# Substitutions in a nanobody against a DUF2513 domain-containing protein

The starting design was a 114-residue nanobody (VHH), modelled against a DUF2513 domain-containing protein from Eubacteriales. All three CDRs and part of the framework lay against a patch of target helices and loops. Every structure and binding outcome described here was computed rather than measured.

Target sequence, possibly one domain of the protein: MTIDTKHQVLYALYSEYQKDIPDMESINAAVLDMEVPVFNAALLKLQNEGYIQGFDWRPPETMDARKIISSYRKNIYLTRKGVEYVEKLASIAESMPARKKIAELAKQVGLFGMDILKSFILSQIT

Starting nanobody: QVQLVESGGGLVQAEGSLRLSCLVSGDTSGLLSLGWYRQAPGKQREFVARILKSGEIFYADSVRGRFTISKDNSKKTLYLQMGSLQPEDTAVYYCRLLMDRAYWGQGTQVTVSS

Here is the predicted structure of the unmutated complex.
Amino acid sequence: MTIDTKHQVLYALYSEYQKDIPDMESINAAVLDMEVPVFNAALLKLQNEGYIQGFDWRPPETMDARKIISSYRKNIYLTRKGVEYVEKLASIAESMPARKKIAELAKQVGLFGMDILKSFILSQIT
Amino acid sequence: QVQLVESGGGLVQAEGSLRLSCLVSGDTSGLLSLGWYRQAPGKQREFVARILKSGEIFYADSVRGRFTISKDNSKKTLYLQMGSLQPEDTAVYYCRLLMDRAYWGQGTQVTVSS
């Protein structure tokens, strides 16, 4: 069983959010080993569901179905709904220290054998 | 069009070493990362190692300390040096190039006998 791309992106954003000085643009297609259109589609889904805001997107210039969106990803941030959703799914208590929140998320992700995502999330504990 | 051709696979005894090569051809101006994946029979393809455009390197836990990824830009070749090989490393190894989409090689078989 694997974690879908929408949730993979959300968990990565959550782990960055836990830093004292987050850089949400550091969460990108390259670090998650995703094709750019797949990453952008995940961001669009997360925004449509109210888990993030600030994703500026536009339809593709061509009729190529694999280029459904492109945009500048400026000012992306998690909403309260998005934070609470991740914490519910991963059984993370709101009062946990940030390092424990990230470690618990990595543990939950690791149950699905998601080595790339788990490794990235753990790198945030530095 | 981007093409990837793996080589260097074969049969090796446990605790042995192999070096895989992946020759990259075509226009790679949008490159994000290069990496190795593997697939054992009846299993899903799994991540092994990758190098980002930034130079940052990641390994799967199962190979950290035993495998080394590197590249030679002048030869347009990605390498995987595999040491301390075990039977569970037996798989088809695929080169992957990530740009706006993923490109895959045809794979090279690595078989580790006990």

Residues are numbered sequentially along each chain, without an antibody numbering scheme.

Target Asp33 sat at the center of the interface. Binder Arg96 formed a salt bridge with it and hydrogen-bonded to its backbone, while binder Tyr37 added a hydrogen bond. In CDR3, Leu98 lay along target Asp33, Met34 and Glu35, and binder Arg101 and Ala102 met that glutamate. Binder Leu32, Arg50 and Leu52 covered target Ala30 and Val31, and framework Phe47 rested against target Asp115 and Ile116. Each candidate was built on the best design so far and compared with it.

## Phe58Tyr

With Phe58Tyr in CDR2, the candidate scored about level with the starting design, which was retained. The phenylalanine had only grazed target Ser119, and the tyrosine grazed Ser119 and Phe120. The added hydroxyl apparently found nothing useful to do in this setting.

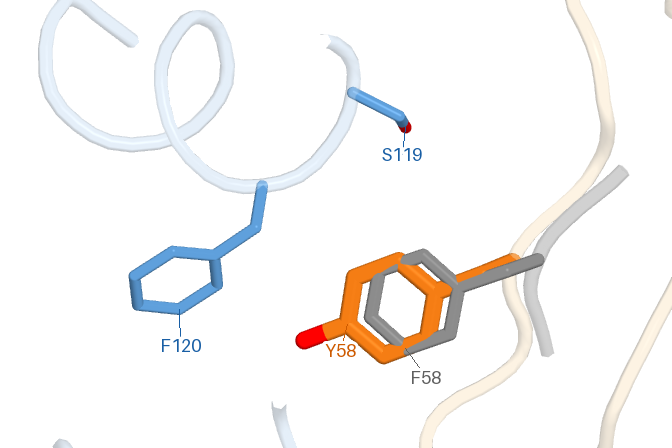
Phe58Tyr is shown with the old side chain in gray, the new one in orange, and target Ser119 and Phe120 in blue. Dashes in these pictures mark polar contacts in a single prediction; the description keeps to bonds found in a majority of the models.

## Arg96Asn

Arg96Asn in CDR3 was predicted to diminish binding and was not kept. The arginine had held target Asp33 through both a salt bridge and a hydrogen bond to its backbone. With asparagine, the nanobody could not be placed reliably, plausibly because a short, neutral side chain supplies neither the reach nor the charge.

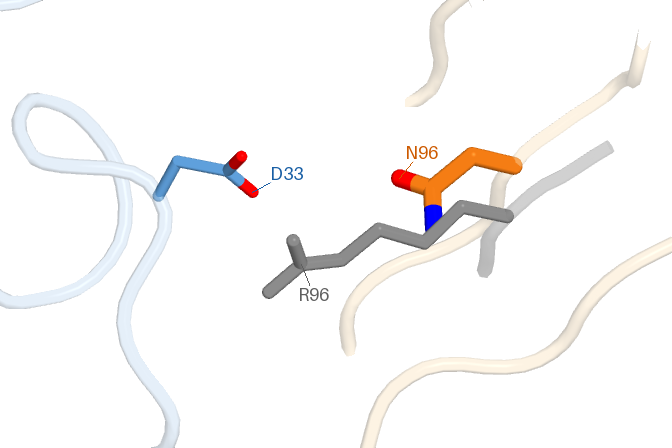
Binder Arg96Asn is shown beside target Asp33.

## Leu52Pro

The CDR2 substitution Leu52Pro was computed to be unfavorable and was dropped. Leucine had made a hydrophobic contact with target Val31, and the candidate had no dependable binding geometry. Proline may have lost that contact or distorted the loop by restricting its backbone.

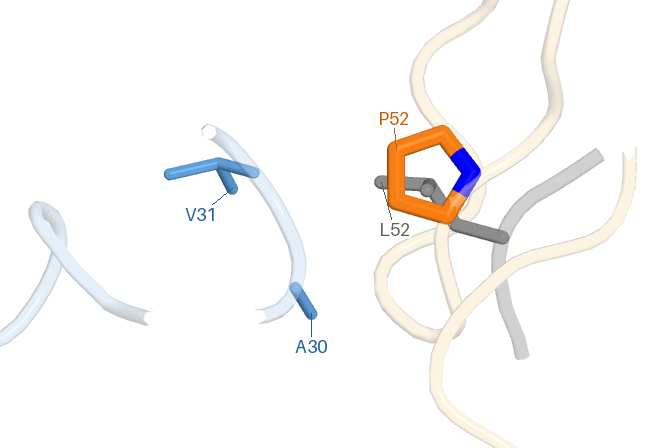
Binder Leu52Pro appears with target Ala30 and Val31.

## Leu32Trp, Arg50Tyr and Ala102Met

Combining Leu32Trp, Arg50Tyr and Ala102Met, one in each CDR, gave a candidate that scored below the starting design and was set aside. Binder Leu32 had rested on target Ala30, and binder Arg50 had hydrogen-bonded to the backbone of target Ala30 and Val31. The backbone of binder Ala102 had bonded to target Glu35. The new complex was uncertain. Crowding by bulky replacements is possible, but no single substitution can be blamed.

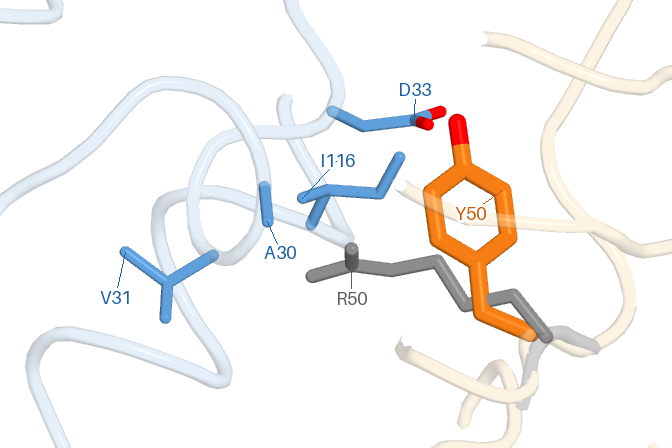
Arg50Tyr is overlaid on the earlier design's pose, with target Ala30, Val31, Asp33 and Ile116.

## Ser33Lys, Arg50Lys and Met99Phe

Together, Ser33Lys, Arg50Lys and Met99Phe were expected to reduce affinity, and none was kept. Ser33 in CDR1 had lightly touched target Asp33, as Met99 in CDR3 had target Val36. Lysines near an aspartate might seem attractive, yet no trustworthy pose emerged. One possibility is that lysine could not reproduce the hydrogen bonds from binder Arg50 to the target backbone.

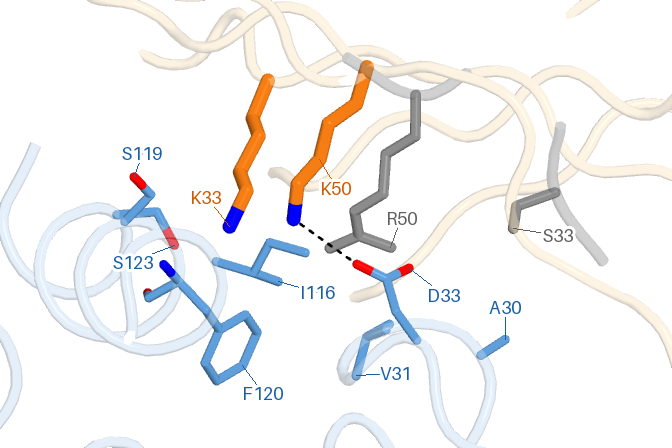
Arg50Lys and Ser33Lys are shown with target residues including Ala30, Val31, Asp33 and Ile116.

## Arg50Lys, Arg96Tyr and Arg101Glu

The set Arg50Lys, Arg96Tyr and Arg101Glu was predicted to be harmful, so the starting design stayed. The candidate's placement was unresolved. It gave up the arginine that paired with target Asp33. Glutamate at binder position 101 might have relieved repulsion from target Arg66, but it also put an acid where the old side chain had lain against target Glu35.

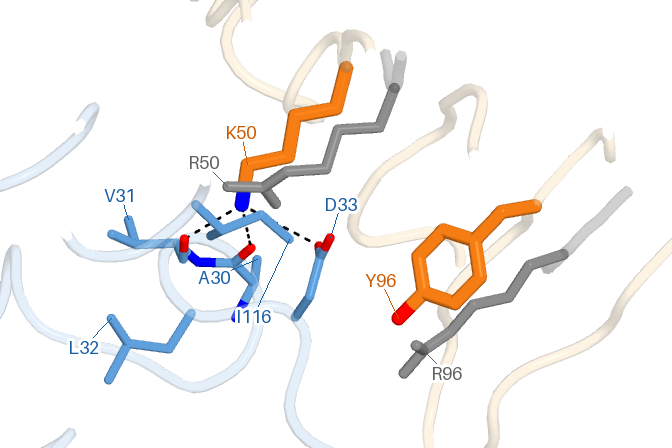
Arg50Lys and Arg96Tyr appear with target Ala30, Val31, Leu32, Asp33 and Ile116.

## Leu32Thr, Leu52His and Leu98Val

A candidate carrying Leu32Thr, Leu52His and Leu98Val scored below the starting design and was discarded. These leucines had covered target Ala30, Val31 and the stretch from Asp33 to Glu35, respectively. Shorter or more polar residues may have covered that surface less well, although the modelled complex was too uncertain to show it.

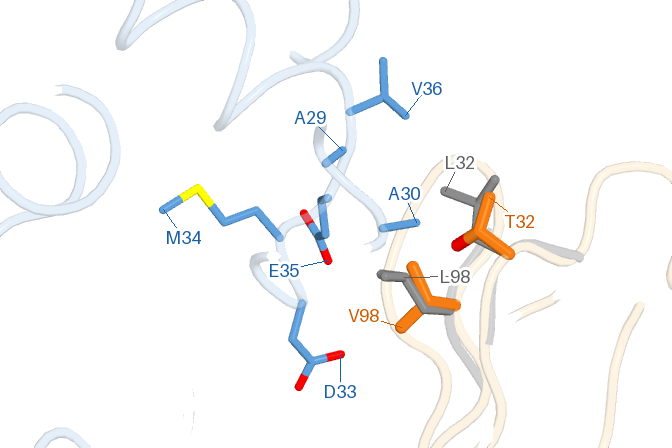
Leu98Val and Leu32Thr are overlaid on the earlier pose, with target residues including Ala30, Asp33, Met34 and Glu35.

## Leu52Trp

On its own, Leu52Trp was predicted to diminish binding and was not adopted. Leucine had fitted against target Val31, whereas tryptophan left the nanobody without a well-defined placement. Hydrophobic character alone seemed insufficient at this CDR2 position, and the large ring may have been hard to accommodate.

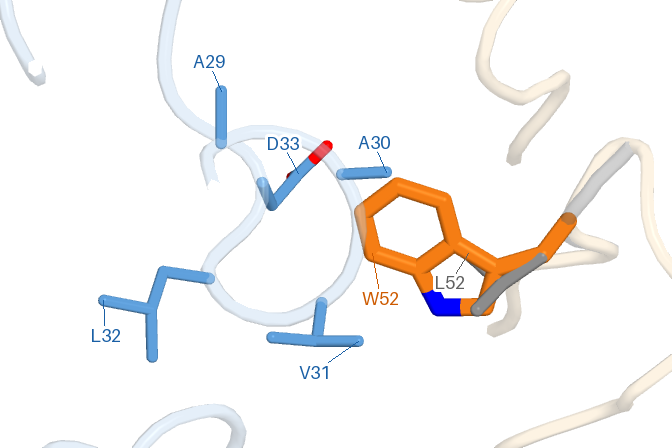
Leu52Trp is superimposed on the earlier pose beside target Ala29 through Asp33.

## Leu32Tyr, Ser33Ala and Ala102Tyr

Leu32Tyr and Ser33Ala in CDR1, with Ala102Tyr in CDR3, were computed to be unfavorable and were left behind. The original residues had met target Ala30, Asp33 and Glu35, respectively, the serine only lightly. No reliable arrangement was found for the candidate. The tyrosines may have been too bulky, but their effects cannot be separated from loss of the serine hydroxyl.

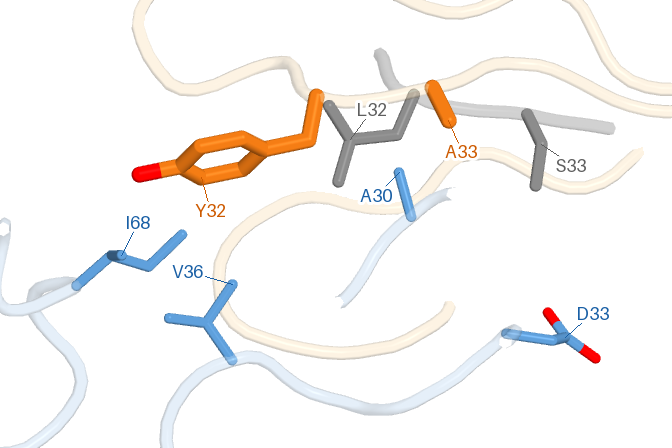
Leu32Tyr and Ser33Ala are shown with target Ala30, Asp33, Val36 and Ile68.

## Arg101Ile

Arg101Ile in CDR3 was predicted to boost binding, and the candidate became the best design so far. The arginine had lain against target Glu35 while holding its positive charge near target Arg66. Isoleucine preserved the glutamate contact without that charge, so the gain probably came from removing repulsion while keeping the packing.

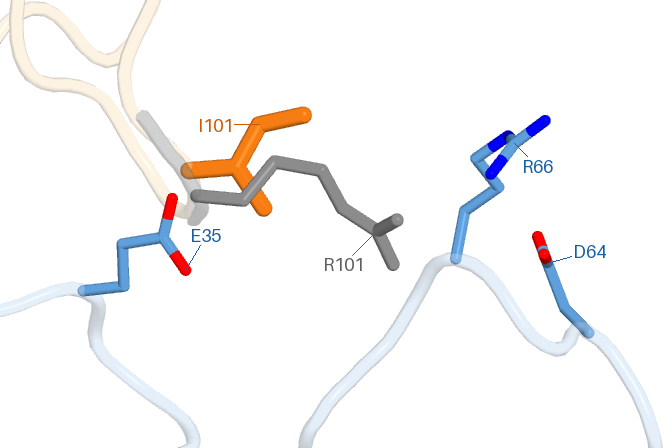
Binder Arg101Ile appears with target Glu35, Asp64 and Arg66.

## Phe58Trp

Added to the Ile101 design, Phe58Trp was expected to enhance affinity and was carried forward. In this background the phenylalanine rested on target Phe120, and the larger tryptophan spread across target Ile116, Ser119 and Phe120.

Elsewhere, binder Ser33 gained a hydrogen bond to target Asp33, and binder Arg50 gained a salt bridge to it and contact with target Ile116. Binder Glu46 was no longer near the like charge of target Asp115. Broader coverage of the helix and these adjustments apparently outweighed the packing lost by binder Tyr37 and Leu52.

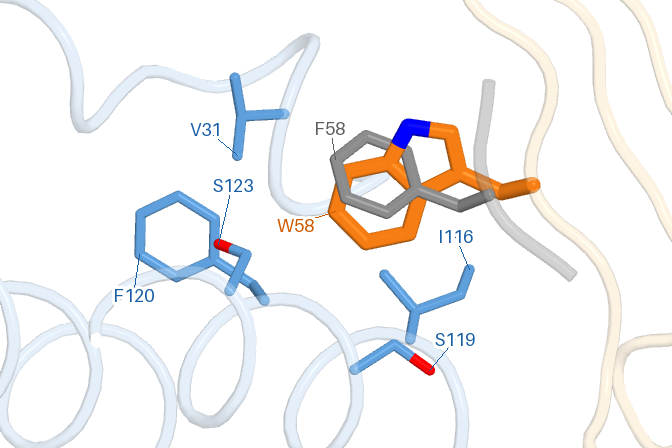
Phe58Trp is shown with target Val31, Ile116, Ser119, Phe120 and Ser123.

## Leu32Trp, Leu52Glu and Tyr59Pro

With Leu32Trp, Leu52Glu and Tyr59Pro, the candidate scored far below the best design so far and was dropped. Binder Leu32 had sat against target Ala30, which binder Leu52 only brushed, and binder Tyr59 had skimmed target Ser119. The new pose was unreliable. Added bulk, an acid near an acidic patch, and a proline beside binder Trp58 could each have contributed.

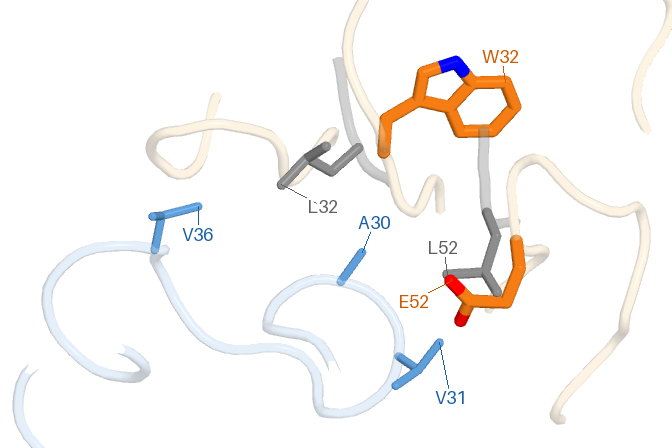
Leu32Trp and Leu52Glu appear with target Ala30, Val31 and Val36.

## Arg50His, Leu52Ile and Ala102Gly

The combination of Arg50His, Leu52Ile and Ala102Gly was predicted to be harmful and was not kept. Histidine made only glancing contacts where arginine had bonded to the backbone of target Ala30 and Val31 and paired with Asp33. Glycine retained the backbone hydrogen bond to target Glu35 but lost alanine's packing. Binder Ser33 also lost its bond to target Asp33, and binder Trp58 its contact with target Ile116. Isoleucine did settle against target Ala30 and Val31, which seemingly could not compensate.

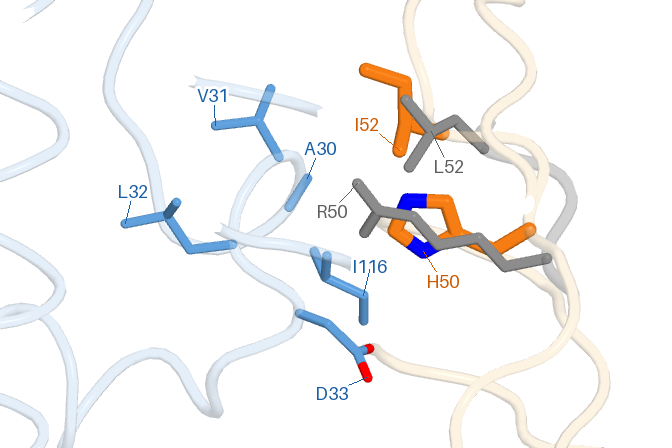
Arg50His and Leu52Ile are shown with target Ala30 through Asp33 and Ile116.

## Arg50Thr, Glu56Arg and Trp58Tyr

Arg50Thr, Glu56Arg and Trp58Tyr, all in CDR2, were computed to be favorable and were kept together. Threonine hydrogen-bonded to target Asp33 in place of arginine's wider network. Binder Arg56 lay against target Phe120, whereas the glutamate had had no stable partner. Tyrosine kept tryptophan's contacts with target Ile116, Ser119 and Phe120 and added a hydrogen bond to the backbone of target Val31.

Tyrosine at binder position 58 had made little difference earlier, so the smaller Thr50 may have opened its way to that backbone, though no candidate isolated this. Binder Asp61 also gained a backbone hydrogen bond to target Asp115, and binder Ile101 reached target Pro37, while binder Tyr37 lost its bond to target Asp33.

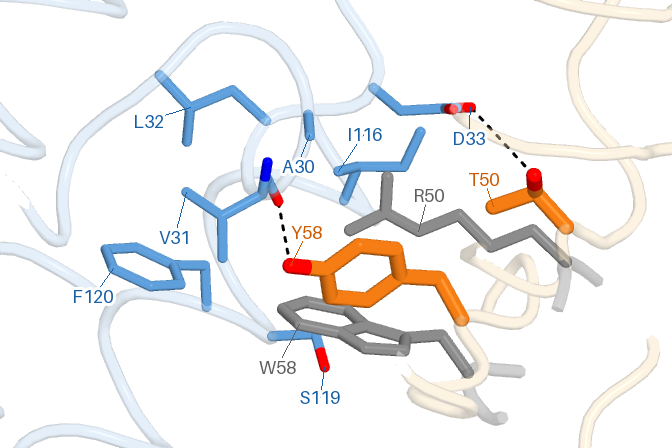
Trp58Tyr and Arg50Thr appear with target residues including Val31, Asp33, Ile116, Ser119 and Phe120.

## Gly30Asn, Leu31Tyr and Tyr59Trp

A candidate with Gly30Asn, Leu31Tyr and Tyr59Trp scored above the best design so far and replaced it. Binder positions 30 and 31, in CDR1, had no lasting contact with the target before or after, and position 59 in CDR2 still only brushed target Asp115. A salt bridge between binder Asp61 and target Lys118 disappeared. The contacts do not explain this gain.

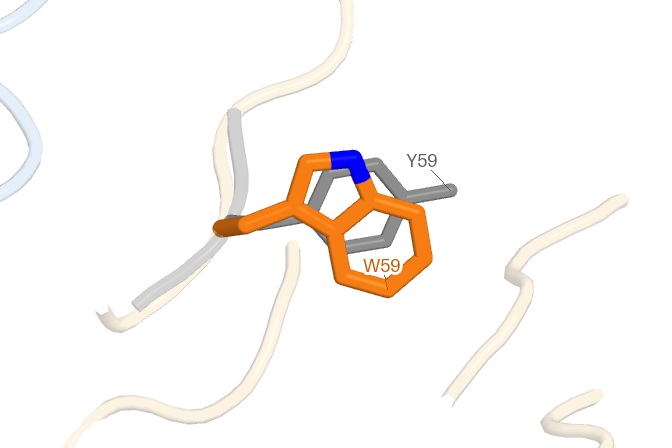
Binder Tyr59Trp is shown with no target residue near enough to draw.

## Ala102Lys

Ala102Lys in CDR3 was expected to reduce affinity sharply and was rejected. Alanine had nestled against target Glu35 and hydrogen-bonded to it through the binder backbone. Lysine made no persistent contact, and the nanobody shifted, separating binder Thr50 from target Asp33 and costing binder Asp61 its packing on target Asp115. A close fit here seemed to matter more than a charge complementary to the glutamate.

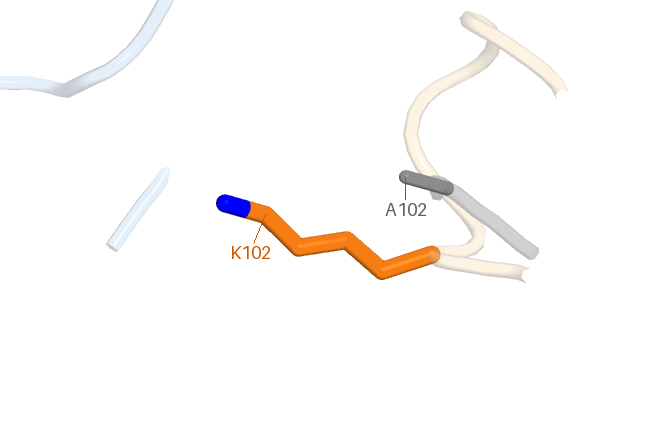
Ala102Lys is shown with the old binder overlaid on the new pose and no target residue close enough to draw.

## Leu98Asp, Asp100Gly and Tyr103Trp

The CDR3 substitutions Leu98Asp, Asp100Gly and Tyr103Trp were predicted to be very harmful and were not retained. Binder Leu98 had lain along target Asp33 to Glu35. Binder Asp100 had rested on target Val36, with a hydrogen bond joining their backbones, while binder Tyr103 had no consistent contact. The candidate could not be positioned with confidence. Aspartate may have been repelled by the acidic target loop, and glycine may have loosened CDR3.

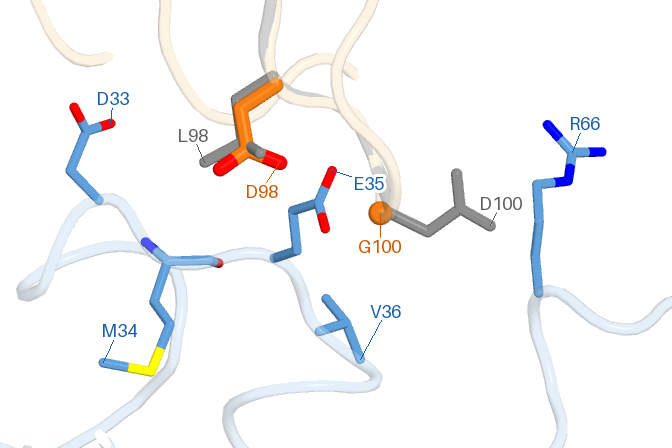
Asp100Gly and Leu98Asp are overlaid on the earlier pose, with target Asp33 through Val36 and Arg66.

## Tyr31Ile, Ser33Gly and Thr50Arg

With Tyr31Ile, Ser33Gly and Thr50Arg, the candidate scored far below the best design so far, which stood. Binder position 31 still had no stable contact, and glycine lost the serine's hydrogen bond to target Asp33. Arginine traded threonine's bond to that aspartate for bonds to the backbone of target Ala30 and Val31. Meanwhile binder Tyr58 lost its hold on target Val31 and Ile116, suggesting competition with the arginine. Binder Tyr37 regained its bond to target Asp33, but binder Asp61 lost its bond to target Asp115.

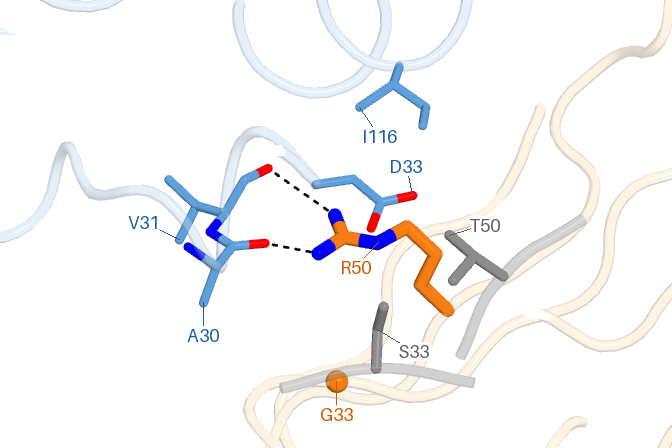
Thr50Arg and Ser33Gly appear with target Ala30, Val31, Asp33 and Ile116.

## Thr50Arg, Arg56Glu and Tyr58Phe

Thr50Arg, Arg56Glu and Tyr58Phe, which restored the starting residues at these CDR2 positions, were predicted to diminish binding greatly and were not kept. Arginine again bonded to the backbone of target Ala30 and Val31, and glutamate lost the contact with target Phe120. Phenylalanine lay on target Ser119 and Phe120 but left Ile116 and had no hydroxyl to offer Val31. Binder Asp61 parted from target Asp115, while binder Glu46 came near that like charge. The result supported binder Thr50, Arg56 and Tyr58 as a group.

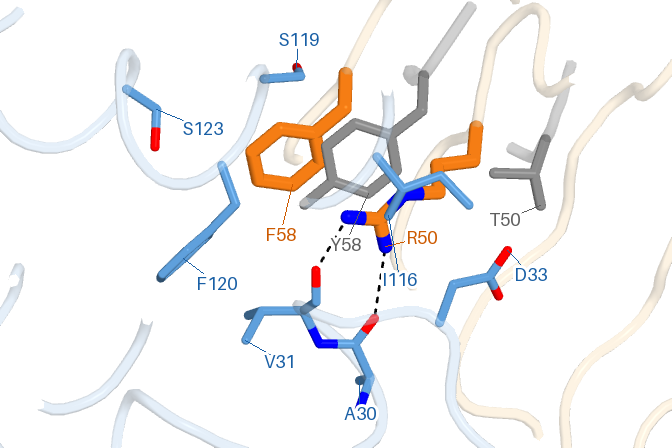
Tyr58Phe and Thr50Arg are shown with target residues including Val31, Asp33, Ile116, Ser119 and Phe120.

## The resulting design

The overall best design carried Gly30Asn, Leu31Tyr, Arg50Thr, Glu56Arg, Phe58Tyr, Tyr59Trp and Arg101Ile. It scored far above the starting design, and its interface was predicted with confidence.

Final nanobody: QVQLVESGGGLVQAEGSLRLSCLVSGDTSNYLSLGWYRQAPGKQREFVATILKSGRIYWADSVRGRFTISKDNSKKTLYLQMGSLQPEDTAVYYCRLLMDIAYWGQGTQVTVSS

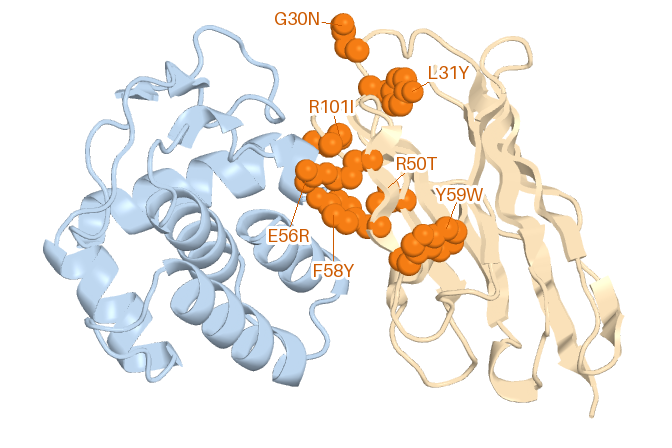
The whole final complex is shown with the target in pale blue, the binder in pale orange, and side chains that differ from the start as orange spheres.

## What this target wants from a binder

The predictions favor surrounding target Asp33 with a positive charge and small hydrogen-bonding side chains, supplied here by binder Arg96, Ser33 and Thr50. Along target Asp33 to Pro37, they favor a close-fitting CDR3, with leucine at 98, an uncharged hydrophobic residue at 101, alanine at 102, and backbone hydrogen bonds from positions 100 and 102.

At the helix bearing target Ile116, Ser119 and Phe120, they favor an aromatic residue at binder position 58. Tryptophan served alongside binder Arg50, but the preferred combination was Thr50, Arg56 and Tyr58, in which the tyrosine also reached the backbone of target Val31. The changes at binder positions 30, 31 and 59 were favored as a set, for unclear reasons.

The predictions argue against removing binder Arg96, putting proline or tryptophan at 52, keeping arginine at 101 near target Arg66, or placing lysine at binder position 102. More tentatively, since the evidence came from combined substitutions, they favor keeping binder Leu32 against target Ala30 and avoiding an acid at binder position 98.